# Shaping a minibinder against PTS system fructose IIA component

The binder covers a surface of PTS system fructose IIA component made up of a helix end with accessible backbone, a hydrophobic patch beside a glutamate, and the C-terminal tail. The binder itself has 68 residues and three helices.

Target sequence: MKNIQTIITGHGKYATGIRSAIELLAGPQDSFKYIDFSEGMSEEDLTREFNKNINTKLTLIFCDLVGGTPYKVAAKLAFENKNIKVVAGCNLASLLETIFNQYNSLDNYANELVKISKMGTQILELDDISSENEISKDGI

Starting binder sequence: GFDELAEELQALFRRFSAAPSGESRRIAAEAQRVVRRMARRAGPESRPLVRLLRRIVRGMVRAVRENQ

This is the structural model for those sequences.
Amino acid sequence: MKNIQTIITGHGKYATGIRSAIELLAGPQDSFKYIDFSEGMSEEDLTREFNKNINTKLTLIFCDLVGGTPYKVAAKLAFENKNIKVVAGCNLASLLETIFNQYNSLDNYANELVKISKMGTQILELDDISSENEISKDGI
Amino acid sequence: GFDELAEELQALFRRFSAAPSGESRRIAAEAQRVVRRMARRAGPESRPLVRLLRRIVRGMVRAVRENQ
Repeated sequence: MKNIQTIITGHGKYATGIRSAIELLAGPQDSFKYIDFSEGMSEEDLTREFNKNINTKLTLIFCDLVGGTPYKVAAKLAFENKNIKVVAGCNLASLLETIFNQYNSLDNYANELVKISKMGTQILELDDISSENEISKDGI
Repeated sequence: GFDELAEELQALFRRFSAAPSGESRRIAAEAQRVVRRMARRAGPESRPLVRLLRRIVRGMVRAVRENQ
């Protein structure tokens, strides 16, 4: 039973792209909602899409880019409603690592998404790999 | 092999998401077994993936315990 709903949102097909990856790796998630900010949409259109999903539940809005239109619209909603918290710039790993976790605090969920995103972002360092231990792709 | 175990674990995640009642405890236990086998086979390059998968499985186990 999920206490927090998560609205994933971003430019173009960002949200549906994340949906595709989540559903492939972990199956459909009833607590996840997906809102693309598509060509031709106004801020008013996007606000209406958010409001269709906003209820009395704790809501985490997961935006693609800090300062983009989805982020700005989400920030206005969060200013008016303490049951809404906004993150931006987080990655797929953060959603996957937390996907079955239970949270009763938006702060705890948001902080964990940010922490995982930062910890999971890296450059491949070839110096850490000897010729004996060549990089092996494992299918995911 | 490692790839077969990863596919098996992915299927367990999908099953857990679809039907957490009734079967959730069994699915979580199987996922624990699979991720442990993956960890034993993981080279250094696969350790970050296994760490992520273990965290997902830990979430499954916690969810089952909290719903008892």

Every structure and outcome here reflects a computed view of the interface, not a laboratory measurement. Each step is compared with the parent sequence, the best design up to that point. Target residues are marked as such, and all others belong to the binder.

## The loop and the hydrophobic patch

What does G43R do at a loop glycine with no steady target contact? The modelled interface stays about the same, and the parent sequence is kept. The arginine only grazes target S136, apparently too little to matter.

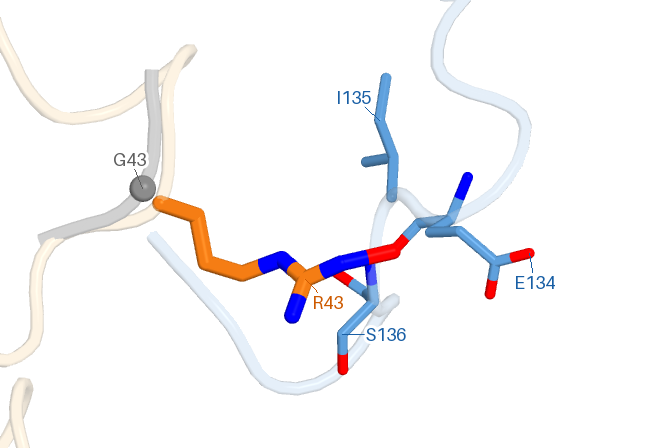
G43R near target E134, I135 and S136, with the old residue in gray, the new one in orange and the target's residues in blue. The close-ups each come from a single predicted structure, whose polar contacts are dashed; the text goes by what most predictions agree on, which may be fewer bonds.

What follows from G59V+M60A in helix 3, where G59 brushes target F100 and N101, and M60 rests against target F100? The modelled interface deteriorates sharply, and both mutations are dropped. The binder can no longer be placed with confidence. Valine may crowd a close approach, or alanine may remove needed hydrophobic cover, but the pair does not separate these effects.

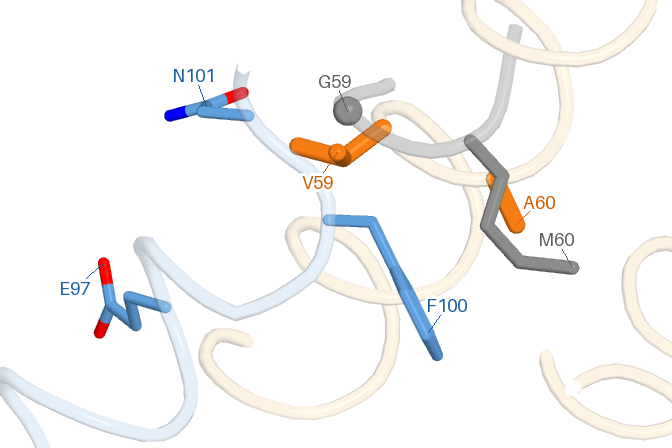
G59V+M60A beside target E97, F100 and N101.

How does the design respond to F16Q+R55Y, given that F16 lies against target F100 and R55 forms a salt bridge with target E97? The pair is expected to reduce affinity greatly and is discarded. No reliable binding arrangement emerges. One mutation makes an aromatic contact polar and the other removes a complementary charge, so either could be responsible.

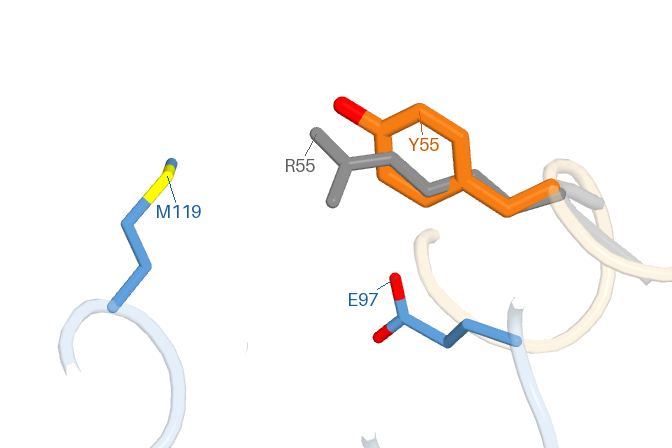
R55Y, overlaid on the earlier design's pose, with target E97 and M119.

What about R25P+P48Y, at positions in helices 2 and 3 that lack steady target contacts? The modelled interface improves, and both mutations enter the parent sequence. Y48 settles against target G120, while P25 gains no partner. Glycine leaves backbone exposed for a flat ring to cover, which makes the tyrosine a plausible contributor, although it is not tested alone.

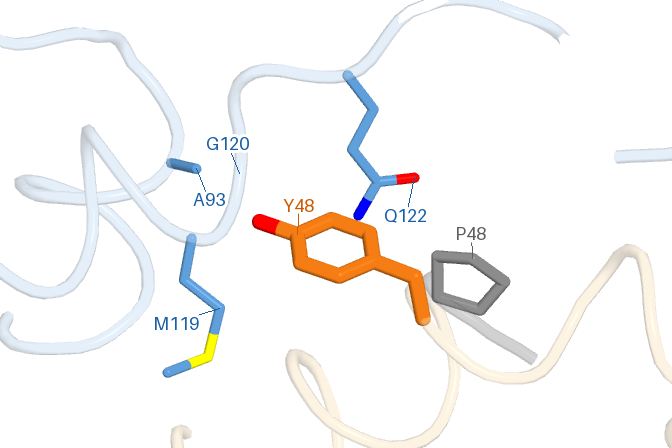
P48Y with target A93, M119, G120 and Q122.

## Along helices 1 and 3

What happens when E66A shortens the glutamate that leans on target Q102? Predicted affinity hardly moves, so E66 stays. Alanine only just reaches the same glutamine, suggesting that this contact near the binder's end contributes little.

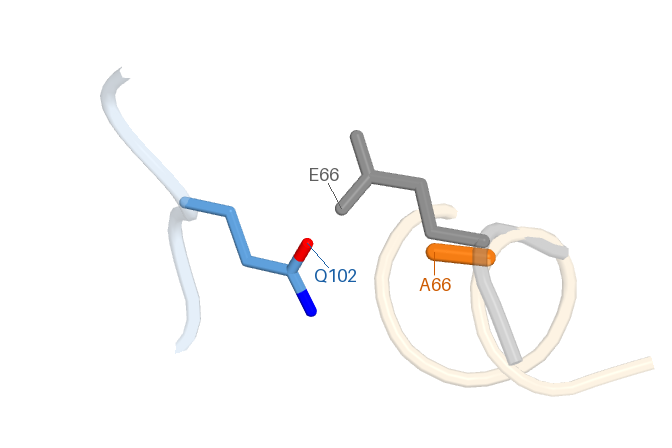
E66A next to target Q102.

How does F2K+S17M fare, when F2 touches target D138 and S17 hydrogen-bonds to target Q29 and the backbone of target A26? A large loss of affinity is predicted, and the pair is rejected. The binder's position becomes uncertain. Methionine is bulkier than serine and lacks its hydroxyl, so it could disrupt a snug polar site, though the lysine may also contribute.

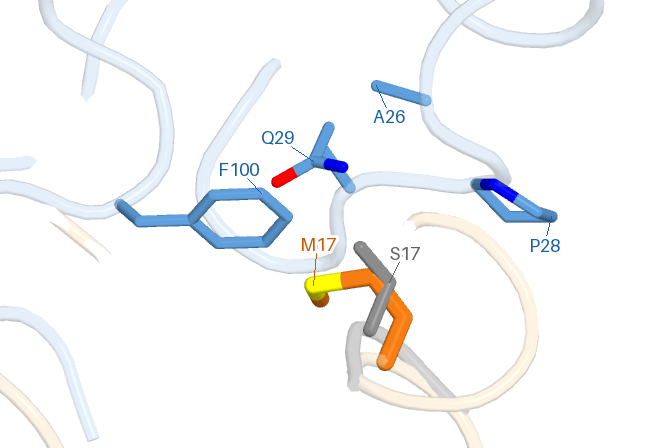
S17M among target A26, P28, Q29 and F100.

And F2E+M60F, which replaces the residues lying against target D138 and F100, respectively? The modelled interface deteriorates severely, leaving the parent sequence as it is. With no dependable pose to inspect, the reasons are tentative: glutamate may repel target D138, and a rigid ring may not fit where flexible methionine does.

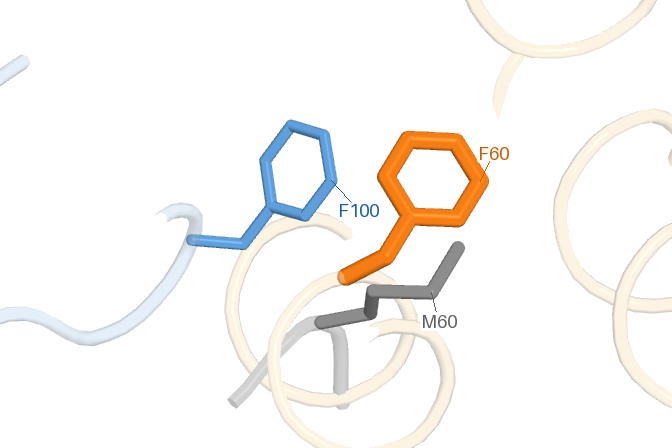
M60F beside target F100.

What comes of L49T+R55K, where L49 skims target I140 and R55 both contacts target E97 and forms a salt bridge with it? Expected affinity is about level, and neither mutation is adopted. T49 has no steady contact, and K55 stays against target E97 without the bridge. That particular bridge appears dispensable, perhaps because positive charge remains nearby.

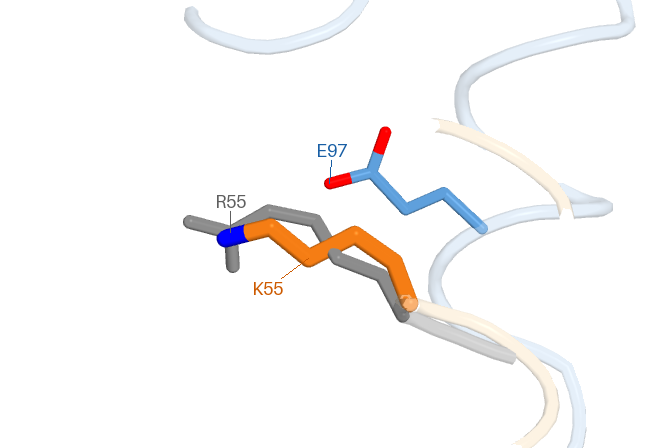
R55K beside target E97.

What is the effect of R14Q+R51Q? In the parent sequence, R14 hydrogen-bonds to the backbone of target L24 and lies across target A26 and G27, while R51 forms a salt bridge with target E97 and touches target M119. The pair is expected to reduce affinity and is set aside. Q14 keeps the hydrogen bond and the contact with target A26 but loses target G27, and Q51 disengages. Q10 gains a bond to the backbone of target L24, which evidently does not compensate. The lost charge pairing, the reduced packing or both may explain the decline.

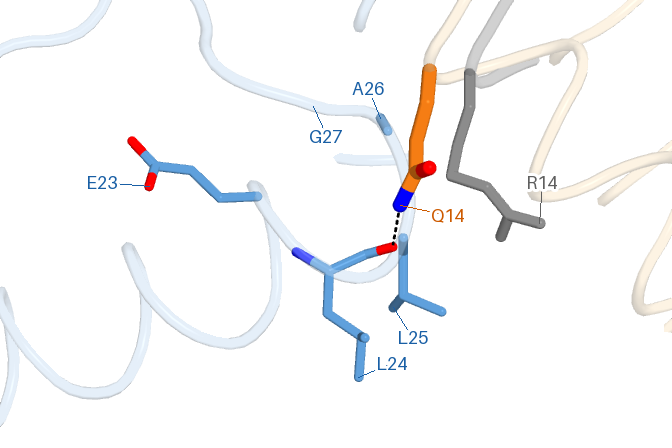
R14Q along target L24, L25, A26 and G27.

## The target's helix end and tail

Where does F13I+E45F lead, with F13 resting on target A26 and F100 and loop residue E45 lacking a steady partner? The modelled interface is essentially unchanged, and the pair is not retained. I13 keeps the same neighbours, F45 meets target I129, E134 and I135, and Q10 gains a hydrogen bond to the backbone of target L24. The added contacts bring no net gain, possibly because the smaller residue at position 13 offsets them.

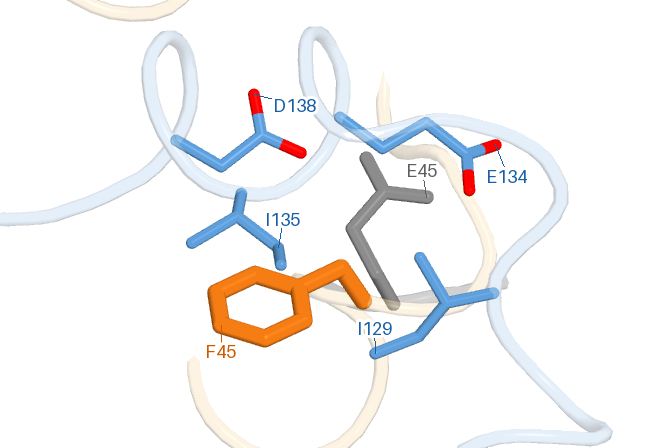
E45F with target I129, E134, I135 and D138.

What does Q10K do to the glutamine's contact with target L25? Predicted affinity holds steady, and the parent sequence stands. Lysine lies against the same leucine, probably using its hydrocarbon stem much as glutamine does.

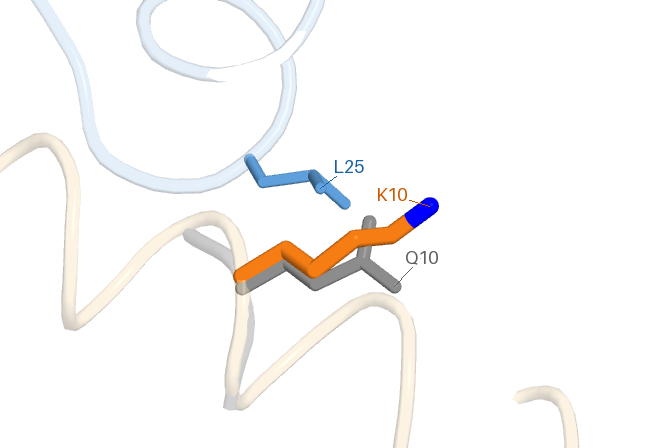
Q10K beside target L25.

How does S24R+E45F turn out, when neither original residue has a steady target contact? It is expected to enhance affinity, and both mutations are carried forward. F45 again lies against target I129, E134 and I135, while R24 in helix 2 makes no lasting contact. Trading a negative charge for a ring plausibly suits this acidic, isoleucine-bearing stretch. Still, E45F gives no gain alongside F13I, so an indirect contribution from S24R cannot be excluded.

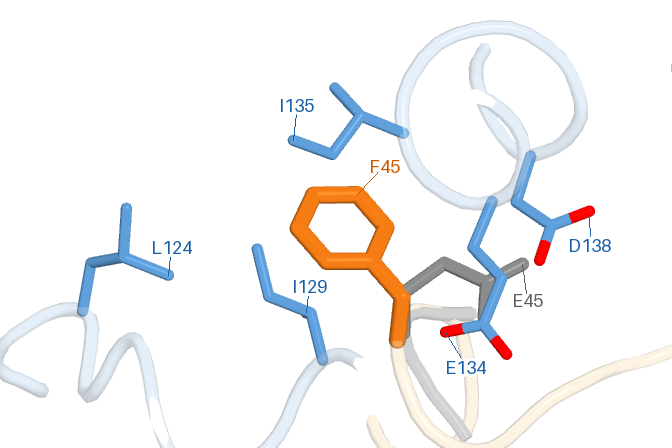
E45F amid target L124, I129, E134, I135 and D138.

What if R14W replaces the arginine that bonds to the backbone of target L24 and covers target A26 and G27? The modelled interface deteriorates, so R14 remains. Tryptophan spreads over target A26, G27 and P28 but loses the hydrogen bond, even as Q10 gains one to the same backbone. Arginine's reach and positive charge probably suit the carbonyls at this helix end better than a broad ring does.

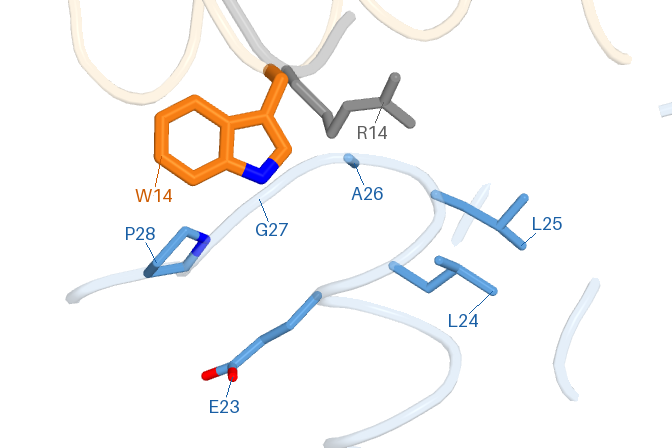
R14W along target L24, A26, G27 and P28.

## Around target F100 and the tail

What changes with A63N, at an alanine that lightly touches target F100 and Q102? There is little difference in the modelled interface, and alanine is kept. N63 hydrogen-bonds to the backbone of target F100, and L52 replaces I56 against target E97. The new bond may merely repay the cost of taking a polar group out of water.

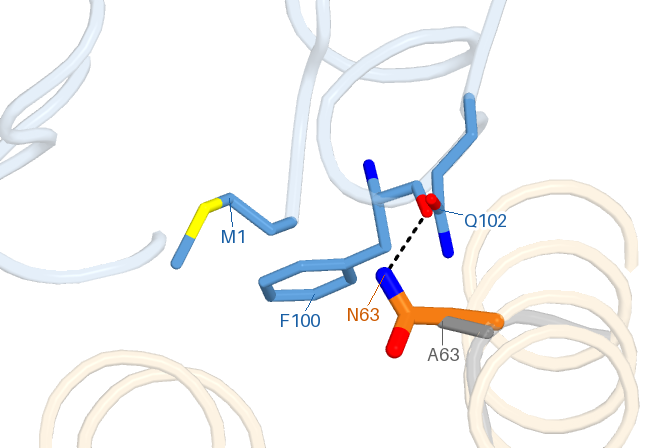
A63N near target M1, F100 and Q102.

How does G43R behave in the current parent sequence, where the glycine brushes target D138? Expected affinity is again about the same, and the mutation is left out. Arginine now lies against target K137, where like charges may cancel any benefit from packing.

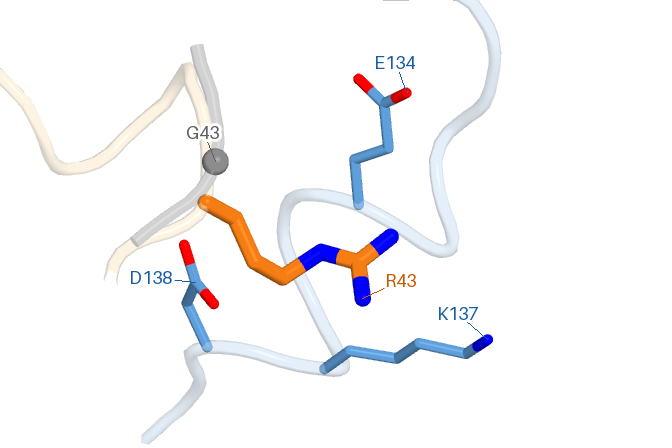
G43R with target E134, K137 and D138.

What results from D3R+F13M, when D3 skirts target S136 through G139 and F13 sits against target A26 and F100? The modelled interface neither improves nor deteriorates appreciably, so the parent sequence is unchanged. R3 only grazes target K137, and M13 preserves the phenylalanine's contacts. Together with F13I, this suggests that position 13 accepts several hydrophobic shapes.

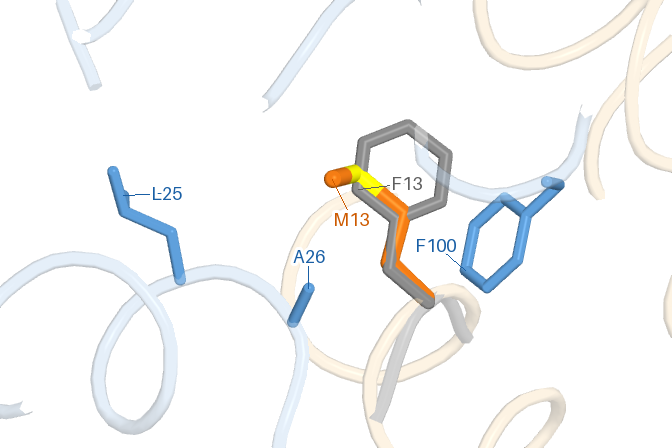
F13M with target L25, A26 and F100.

What does F16L+P44Q bring, with F16 against target F100 and P44 just reaching target E134? It is expected to reduce affinity drastically and is abandoned. No trustworthy placement of the binder remains. Both steps that replace F16 end this way, hinting that its ring matters, but each carries another mutation. Here, losing proline could also loosen the loop.

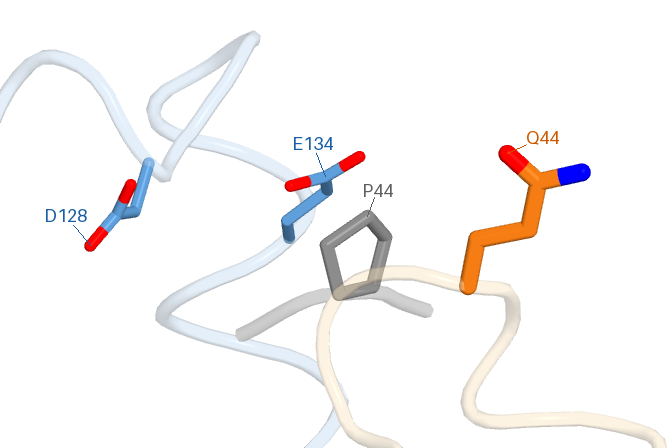
P44Q, overlaid on the earlier design's pose, with target D128 and E134.

How does Q10V play out at a glutamine now touching target L25 and I140? The modelled interface improves, and valine joins the parent sequence. V10 keeps only the contact with target L25. Since lysine makes no difference here, a compact nonpolar side chain seems to suit that leucine better than a long one with a polar tip.

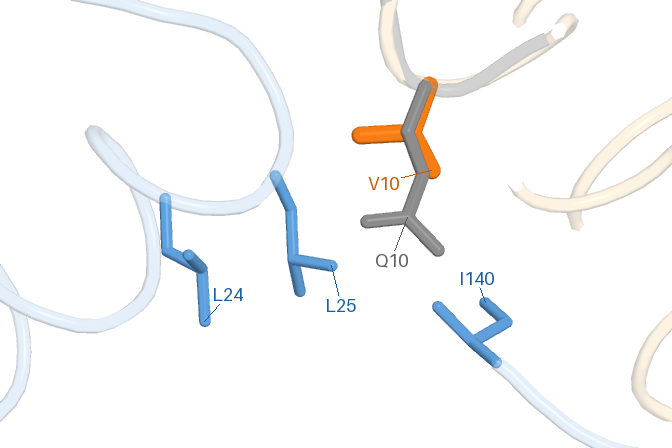
Q10V beside target L24, L25 and I140.

What happens when F2A removes the ring lying against target D138? Predicted affinity is much the same, and F2 is retained. Alanine makes only glancing contact with the aspartate, so the ring appears dispensable. This shifts suspicion toward S17M and M60F in the earlier pairs, although a charge at position 2 need not behave like alanine.

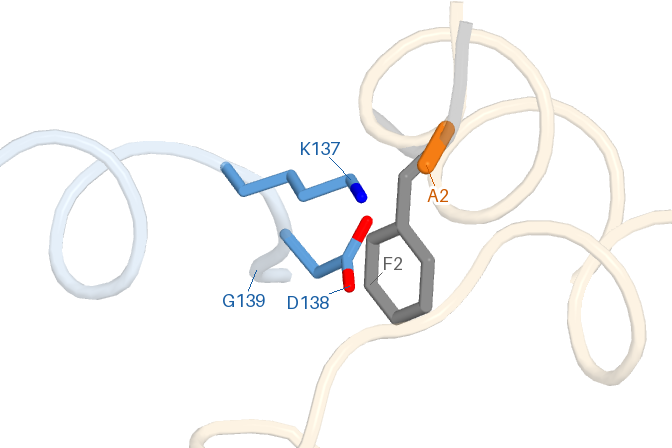
F2A near target K137, D138 and G139.

## The whole interface

The best design carries Q10V+S24R+R25P+E45F+P48Y. Its interface is predicted with confidence and is greatly improved over that of the starting design.

Final binder sequence: GFDELAEELVALFRRFSAAPSGERPRIAAEAQRVVRRMARRAGPFSRYLVRLLRRIVRGMVRAVRENQ

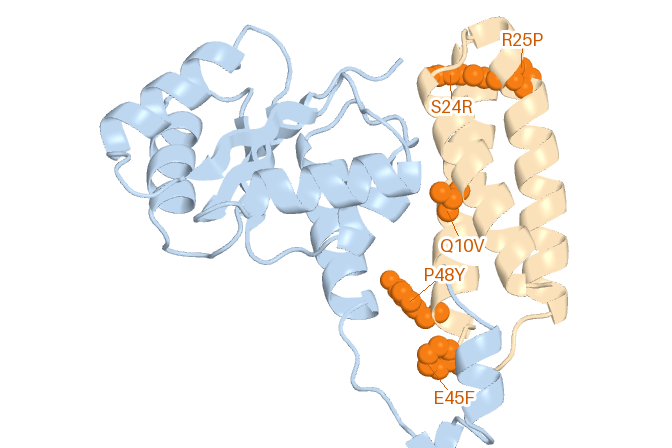
The final complex, with the target in pale blue, the binder in pale orange and side chains that differ from the start as orange spheres.

What does this target want from a binder? The predictions favor a hydrophobic cluster of F13, F16, I56 and M60 around target F100. Position 13 appears to accept other nonpolar residues, whereas F16, G59 and M60 are safest left alone, though the evidence comes from paired mutations. At the target's helix end, the favored arrangement has R14 and a small S17 hydrogen-bonding to backbone, with a compact nonpolar V10 against target L25.

The predictions also favor positive charge near target E97, supplied by R51 and R55, with lysine apparently tolerated at position 55. Aromatic residues at positions 45 and 48 accompany improvements and extend the interface to target I129, I135 and G120. The changes to avoid are tryptophan at position 14 and, less certainly, bulk at position 17, loss of positive charge beside target E97 and reshaping of the cluster at positions 16, 59 and 60. Extra polar contacts at the rim, as at positions 43 and 63, bring no predicted gain in affinity.